# Side-chain swaps in a nanobody against Autophagy-related protein 8

Target, Autophagy-related protein 8: MRSKFKDEHPFEKRRAEAERIRKKYDDRVPVICEKVEKSDIPVIDKKKYLVPADLTVGQFVYVIRKRIKLSSERAIFIFVDDVLPPTAALMSSIYEEHKDEDGFLYVTYSGENTFGDLEQYRLE

Starting nanobody, numbered sequentially along the chain: EVQLVESGGGVVQPGGSLRLSCAASGFTLGDYMMYWYRQAAGIERELIAAIDDGGPLKYVDSVKGRFTISRDNSENTMYLQMNSLRAEDTGLYYCARIVLQLDEELGSIHKSISWGQGTLVTVSS

Co-folded model of the target and the binder:
């Protein structure tokens, strides 16, 4: 999955920004959250989030749902490295395991499990 | 003043059941995302279940099919029905209200937590 944030910003600028955030806000991790291109759910204009170290994946999903004003009956999925992380996992743990070389954690959201081939594997 | 008071803990044999209650005051419980956490000795608090205005949101895998989160808005009370209890379920059980706010300018997420005092669950033969 190609990141629009990475396309718009050179690596050294992204790295410098992530370092600045971590230095200034030591209780937060920097996260880039982008829509999967093919998904029909609303686009959020804001991509960059400062996420408290003790926030769970599920809590982060809740914030994203509220931002896009998604009805409670509509599904939303958050992917890290094309995998659905456990909703009870801490975002700080996901960050340490999956952060990019530039220092940002990259996540994507979708109104459906856009990795349908992976879903078939899991169901099977 | 926001207050959360847990009750219903006790000693039970493996395979047994308990129903925990979380009575809320100072706010309308049904308007907020509410949580059950547990803490075993020497371990950090673990999120086990969450509920919001649309109903149950999530269970951690270790309790799925055994625990049920619910609420009664007329009593301003949240519940945790615990069935098929195991020794590893022993711990102090907390309810929590977690308020999440997004600062739109910075993209900063702010988390405010109100905790109850906890109710002890001991699963032993």
């Amino acid at each position: 999955m190609r990141s629009k944030f990475k396309d718009e910003h050179p690596f050294e600028k992204r790295r410098a920004e992530a370092e600045r955030i971590r230095k200034k806000y030591d209780d937060r991790v920097p996260v880039i959250c982008e829509k999967v291109e093919k998904s029909d759910i609303p686009v959020i204009d804001k991509k960059k989030y400062l996420v408290p170290a003790d926030l769970t994946v599920g809590q982060f999903v809740y914030v994203i749902r509220k931002r896009i004003k998604l009805s409670s009956e509509r599904a939303i999925f958050i992917f890290v490295d094309d995998v659905l992380p456990p909703t009870a996992a801490l975002m700080s743990s996901i960050y340490e395991e999956h952060k990019d070389e530039d220092g940002f954690l990259y996540v994507t959201y979708s109104g459906e499990n856009t990795f349908g081939d992976l879903e078939q594997y899991r169901l099977e | 003043e926001v207050q959360l008071v847990e009750s219903g803990g006790g000693v039970v044999q493996p395979g047994g059941s308990l129903r925990l209650s979380c009575a809320a005051s100072g706010f309308t419980l049904g308007d907020y995302m509410m949580y059950w956490y547990r803490q075993a000795a020497g371990i950090e608090r673990e999120l086990i279940a969450a509920i919001d205005d649309g109903g149950p949101l999530k269970y951690v895998d270790s309790v799925k099919g055994r625990f049920t989160i619910s609420r009664d808005n007329s009593e301003n009370t949240m519940y945790l029905q615990m069935n098929s209890l195991r020794a590893e379920d022993t711990g102090l059980y907390y309810c929590a209200r977690i308020v999440l706010q997004l600062d739109e300018e910075l993209g900063s997420i702010h988390k405010s937590i109100s905790w109850g005092q906890g109710t002890l669950v001991t699963v032993s033969s």

All structures here are predicted, and each effect on binding is a computational judgment of the modelled interface rather than a measurement.

## Design 1: L100Q/L106Y/K111A

L100Q/L106Y/K111A underperforms the starting nanobody in silico. All three swaps lie in CDR3. Originally, L100 rests against target Q59 and V63, while L106 only grazes the surface. K111 forms a salt bridge with target D54 and hydrogen bonds to its backbone and to Q59. Alanine cannot make these side-chain bonds, and glutamine makes position 100 polar. Either could contribute, but the variant has no reliable pose and the swaps are not separated.

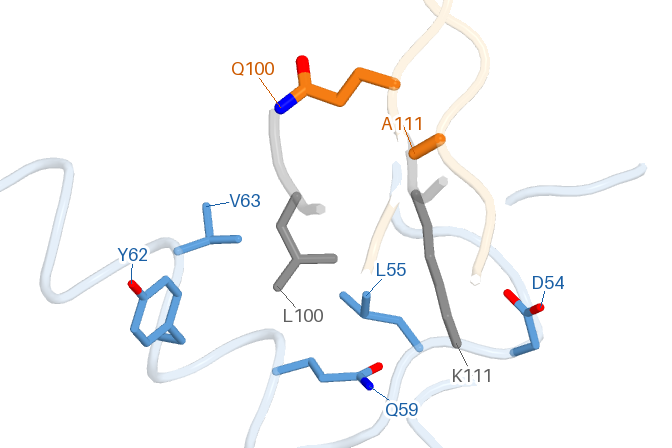
K111A and L100Q laid onto the earlier pose near target D54, Q59 and V63, with old side chains gray, new ones orange and target residues blue. In every panel, a dashed line is a polar contact in that particular model; the description keeps to bonds found in a majority of the models.

## Design 2: K111Y

K111Y alone ranks far worse than the start. Tyrosine replaces a flexible, positively charged side chain with a bulky neutral ring, and the complex can no longer be modelled with confidence. The likely cost is the lysine's network with target D54 and Q59, since tyrosine cannot supply the salt bridge.

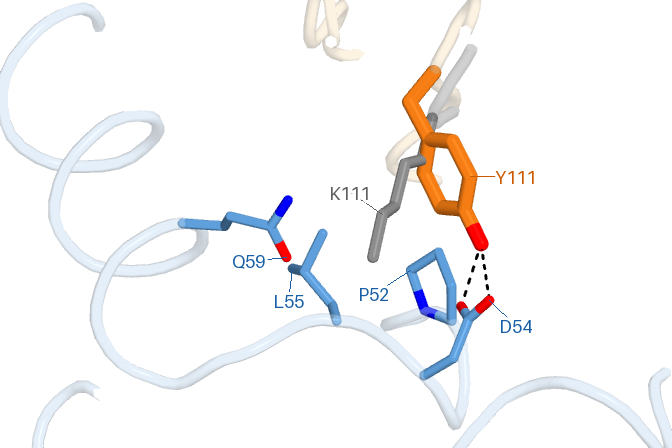
K111Y beside target P52, D54, L55 and Q59.

## Design 3: G107L

With G107L, predicted affinity decreases from that of the start. G107 in CDR3 forms a backbone-to-backbone hydrogen bond with L50, in a strand of the target. Such pairing brings the chains close together and may leave little room for a side chain, although the leucine variant gives no dependable structure to confirm this.

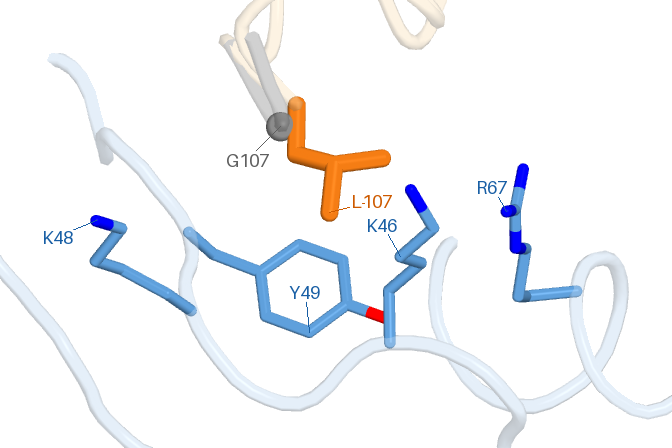
G107L near target K46, K48, Y49 and R67.

## Design 4: K58N/L100W/S108E

K58N/L100W/S108E underperforms the start by a wide margin in silico. K58 in CDR2 has no consistent target contact to lose. In CDR3, however, L100 lies against target Q59 and V63, and S108 hydrogen bonds to target R28 while touching L50. Glutamate might in principle pair with that arginine, but no convincing pose emerges. An oversized tryptophan is one possible cause.

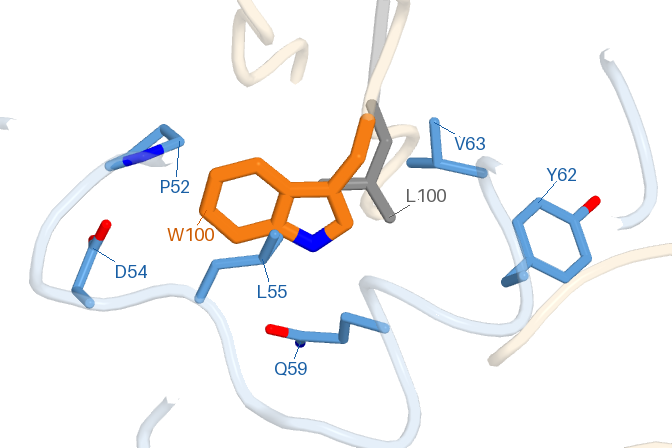
L100W among target residues including Q59, Y62 and V63.

## Design 5: L100H/E104D/I109V

Predicted affinity falls sharply below the start with L100H/E104D/I109V. Binder I109 pairs its backbone with target L50 and sets its side chain among the nonpolar P52, L55, F60 and V63. Valine would fill less of that space. Aspartate shortens the reach of E104, which forms a salt bridge with target R67, and histidine puts a polar ring where L100 meets the target helix. The variant's placement is uncertain, and no single swap can be blamed.

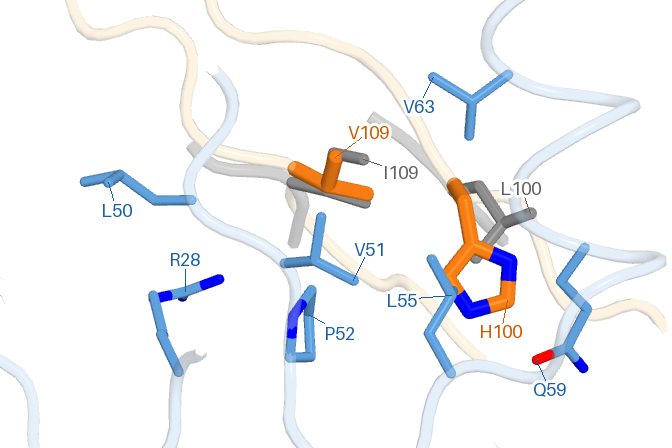
I109V and L100H near target L50, P52, L55, Q59 and V63.

## Design 6: D52P/K58N/L100W

D52P/K58N/L100W ranks far worse than the start. Neither D52 nor K58 in CDR2 steadily touches the target beforehand, though proline could distort their loop. Like design 4, which shares K58N/L100W, this variant lacks a reliable pose. Suspicion falls on replacing the leucine against target Q59 and V63, but L100W is not tested alone.

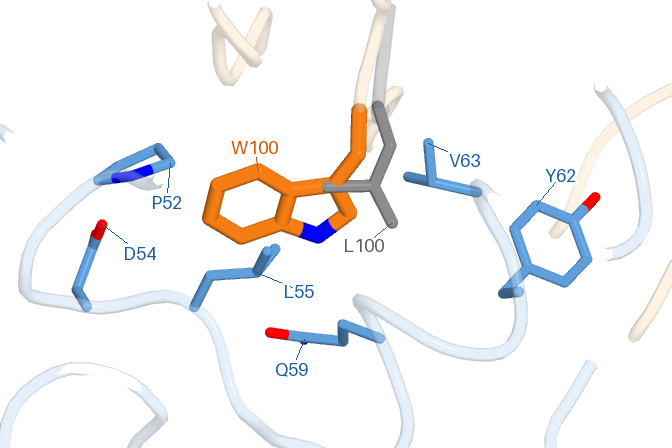
L100W with target L55, Q59, Y62 and V63 nearby.

## Design 7: G107N

G107N underperforms the start in silico. Asparagine keeps the backbone bond to target L50, adds contact with K46 and Y49, and hydrogen bonds to the backbone of K48. These gains do not explain the decline. Because leucine also ranks worse, the loop may depend on a backbone shape that glycine adopts most easily.

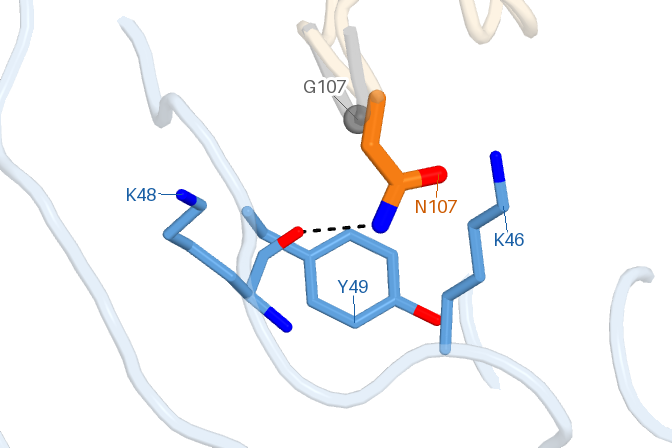
G107N beside target K46, K48 and Y49.

## Design 8: E104K

E104K leaves predicted affinity about where it started. The CDR3 salt bridge with target R67 gives way to a lysine lying against that arginine, with their positive charges close together. Meanwhile, binder L102 gains contact with target V63, and the backbone of binder E105 bonds to target K46. These additions may compensate, or the salt bridge may contribute little. The swap is not kept.

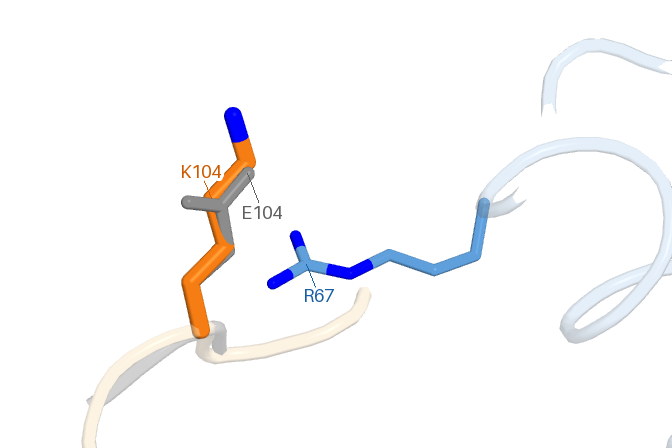
E104K next to target R67.

## Design 9: S108I

S108I outperforms the start in silico. Serine's hydrogen bond to target R28 is lost, but isoleucine keeps the contact with L50 and also lies against Y25 and R28. An aromatic ring, a leucine and the hydrocarbon stem of an arginine all offer nonpolar surface, and covering it plausibly outweighs the lost bond. S108I is carried forward, making this the best design so far.

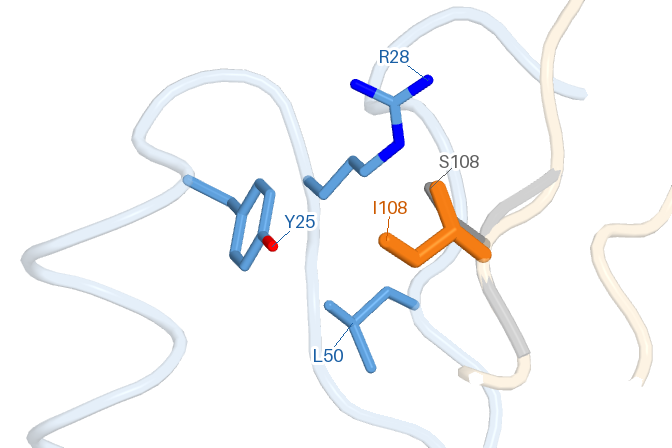
S108I with target Y25, R28 and L50.

## Design 10: K111R

Adding K111R to the best design so far decreases predicted affinity. Arginine forms a salt bridge with target D54 and retains the hydrogen bond to its backbone. It loses the lysine's bond to target Q59 and close fit against D54 and L55, while binder L57 gains contact with target R122. Positive charge alone therefore seems insufficient: lysine's shape probably matters too.

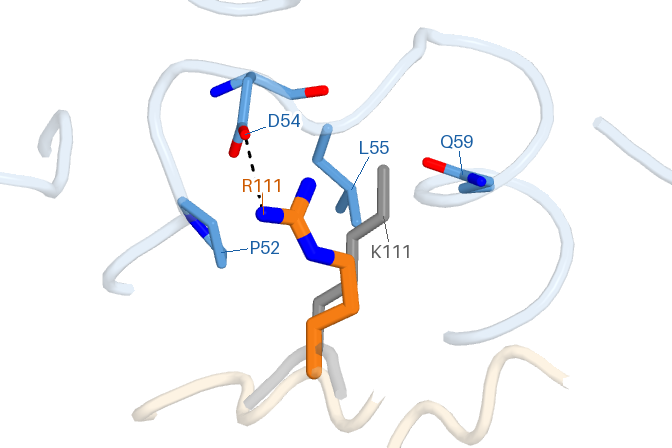
K111R near target P52, D54, L55 and Q59.

## Design 11: L57T/K58R/I108A

L57T/K58R/I108A ranks about level with the best design so far and is not kept. Alanine at 108 touches target L50 but no longer reaches Y25 or R28. In CDR2, T57 loses the leucine's faint contact with target R122 and L123, while R58 reaches target T87. Binder Y35 and D53 also gain hydrogen bonds to target Q59 and Y62, respectively. Gains may offset losses, so the tie does not show that isoleucine is dispensable.

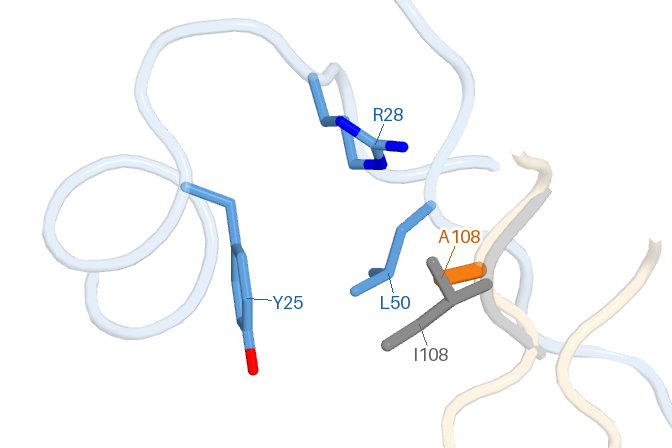
I108A beside target Y25, R28 and L50.

## Design 12: K58W/G107M/I108W

With K58W/G107M/I108W, predicted affinity drops far below that of the best design so far. W58 reaches target T87 and A88, and M107 touches target K46 and Y49 while preserving the backbone bond to L50. W108 still meets target Y25 and L50 but loses R28. The added contacts leave the large drop unexplained, though it fits the earlier cost of replacing G107, and either tryptophan could contribute.

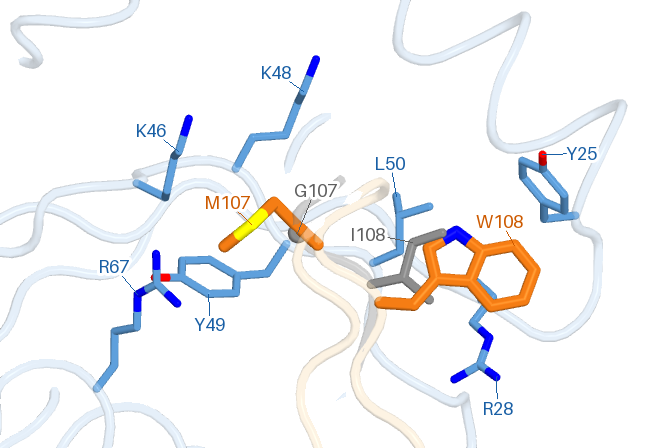
G107M and I108W near target Y25, R28, K46, Y49 and L50.

## Design 13: Y35W/L100G/G107F

Y35W/L100G/G107F ranks far worse than the best design so far. In that design, Y35 in CDR1 makes no stable contact, whereas L100 touches target Q59, Y62 and V63. The swaps remove this leucine side chain and introduce a ring at 107, where the backbone pairs with target L50. Both are plausible liabilities, but there is no trustworthy pose in which to examine them.

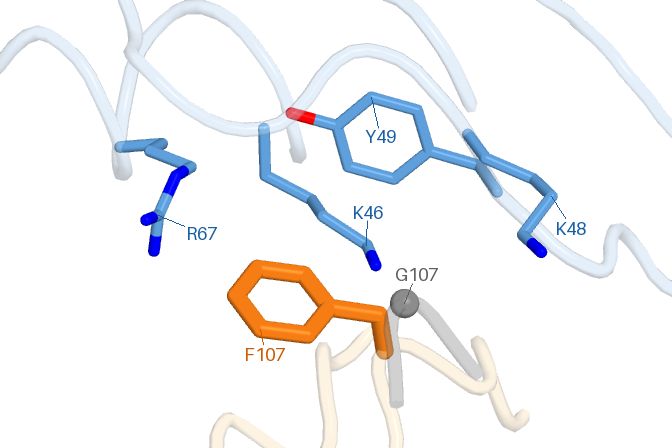
G107F with target K46, K48, Y49 and R67.

## Design 14: P56R

P56R roughly matches the best design so far in silico. The CDR2 proline has no steady partner, while arginine lies against target R65 and S72 and hydrogen bonds to the S72 backbone. Binder D52 and D53 also gain contact with target Y62. Repulsion between binder R56 and target R65 may cancel these gains. The swap is not adopted here.

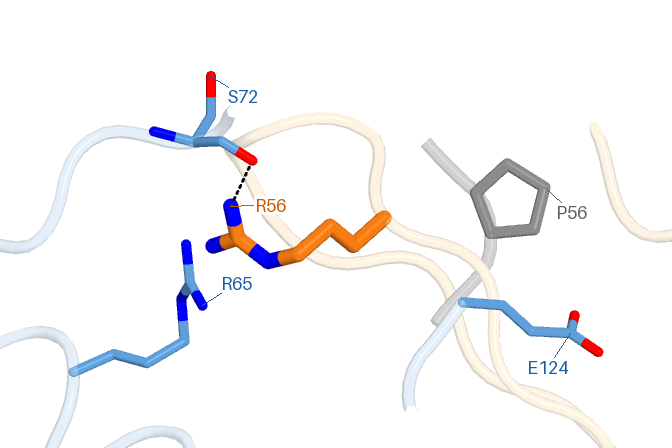
P56R near target R65, S72 and E124, with the old binder laid onto the new pose.

## Design 15: L106Y

Predicted affinity is essentially unchanged by L106Y. Leucine only brushes target K46 and L50, and tyrosine is similarly peripheral to K46 and K48. Although it sits in CDR3, this side chain appears to contribute little. The best design so far retains leucine.

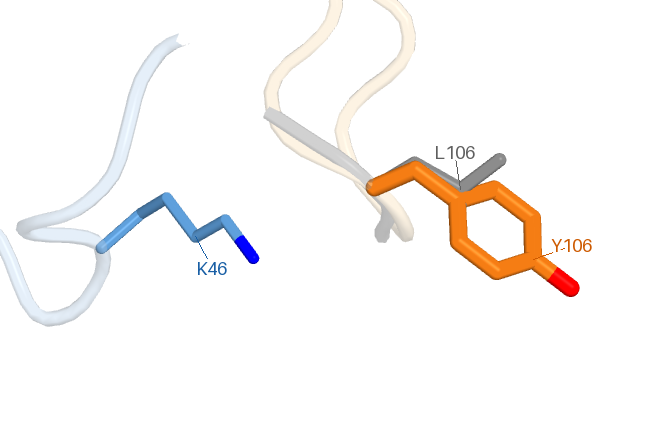
L106Y beside target K46.

## Design 16: G107L

G107L, now in the presence of I108, greatly underperforms the best design so far in silico. As in design 3, replacing the glycine that pairs with target L50 leaves the binder without a reliable pose. The broader contact at neighboring position 108 does not appear to relax the preference for glycine.

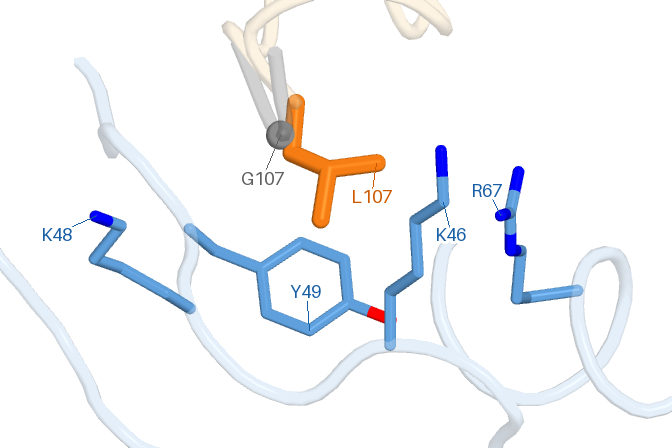
G107L alongside target K46, K48, Y49 and R67.

## Design 17: E105L

E105L ranks about the same as the best design so far and is not kept. This CDR3 residue hydrogen bonds to target K46 through its backbone, and leucine does likewise. A bond that does not use the side chain probably explains why exchanging an acid for a hydrocarbon matters so little.

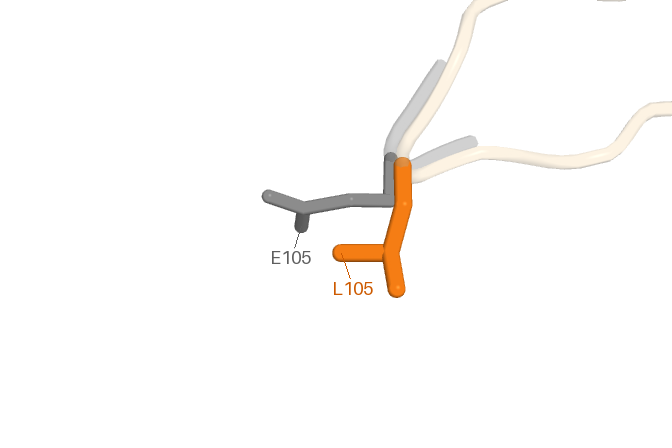
E105L, with no target residue close enough to be drawn.

## Design 18: M33L/P56R/K58D

With M33L/P56R/K58D, predicted affinity increases greatly over the best design so far, and all three swaps are kept. L33 in CDR1 rests against target Y62, as methionine does. In CDR2, two previously unengaged positions now meet the target. R56 lies against target R65, despite their like charges, and bonds to the S72 backbone, while D58 touches and hydrogen bonds to target T87. Binder Y35 gains a hydrogen bond to target Q59, and binder D52 meets target Y62.

The combination may settle CDR1 and CDR2 against the target. Since P56R alone is neutral, the gain seems to need at least one of the other swaps, but their shares cannot be assigned.

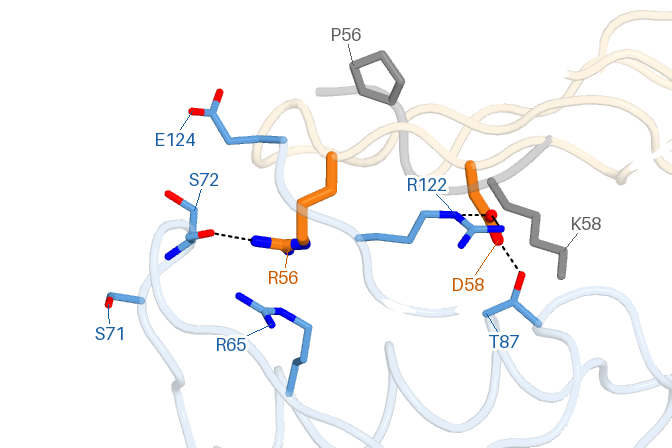
P56R and K58D near target R65, S72 and T87, with the old binder laid onto the new pose.

## What this target wants from a binder

The best design overall is design 18, which carries M33L/P56R/K58D/S108I and ranks far better than the start.

Final sequence: EVQLVESGGGVVQPGGSLRLSCAASGFTLGDYLMYWYRQAAGIERELIAAIDDGGRLDYVDSVKGRFTISRDNSENTMYLQMNSLRAEDTGLYYCARIVLQLDEELGIIHKSISWGQGTLVTVSS

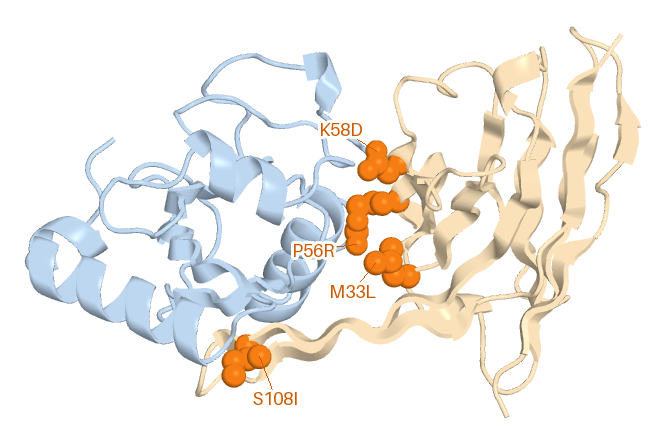
The whole final complex, with the target pale blue, the binder pale orange and side chains that differ from the start shown as orange spheres.

The predictions favor a CDR3 that pairs its backbone with target L50 through G107 and I109. Glycine is preferred at 107, and isoleucine at 108 covers target Y25, R28 and L50. Lysine at 111 links target D54 and Q59. Aliphatic side chains complete this core: I109 against target P52, L55, F60 and V63, L100 against Q59, Y62 and V63, and L102 against Y49, V63 and R67. Support for those three is less direct, since none is swapped alone.

Around the core, the predictions favor binder L33, R56 and D58 as a set, offering a nonpolar contact to target Y62 and hydrogen bonds to target S72 and T87. Binder positions 104, 105 and 106 tolerate the single swaps tried.

The predictions argue against adding a side chain at 107 or replacing K111, even with arginine. More tentatively, they disfavor replacing L100, since every combination that does so ranks worse. Extra bulk or extra contacts alone are no assurance of higher predicted affinity.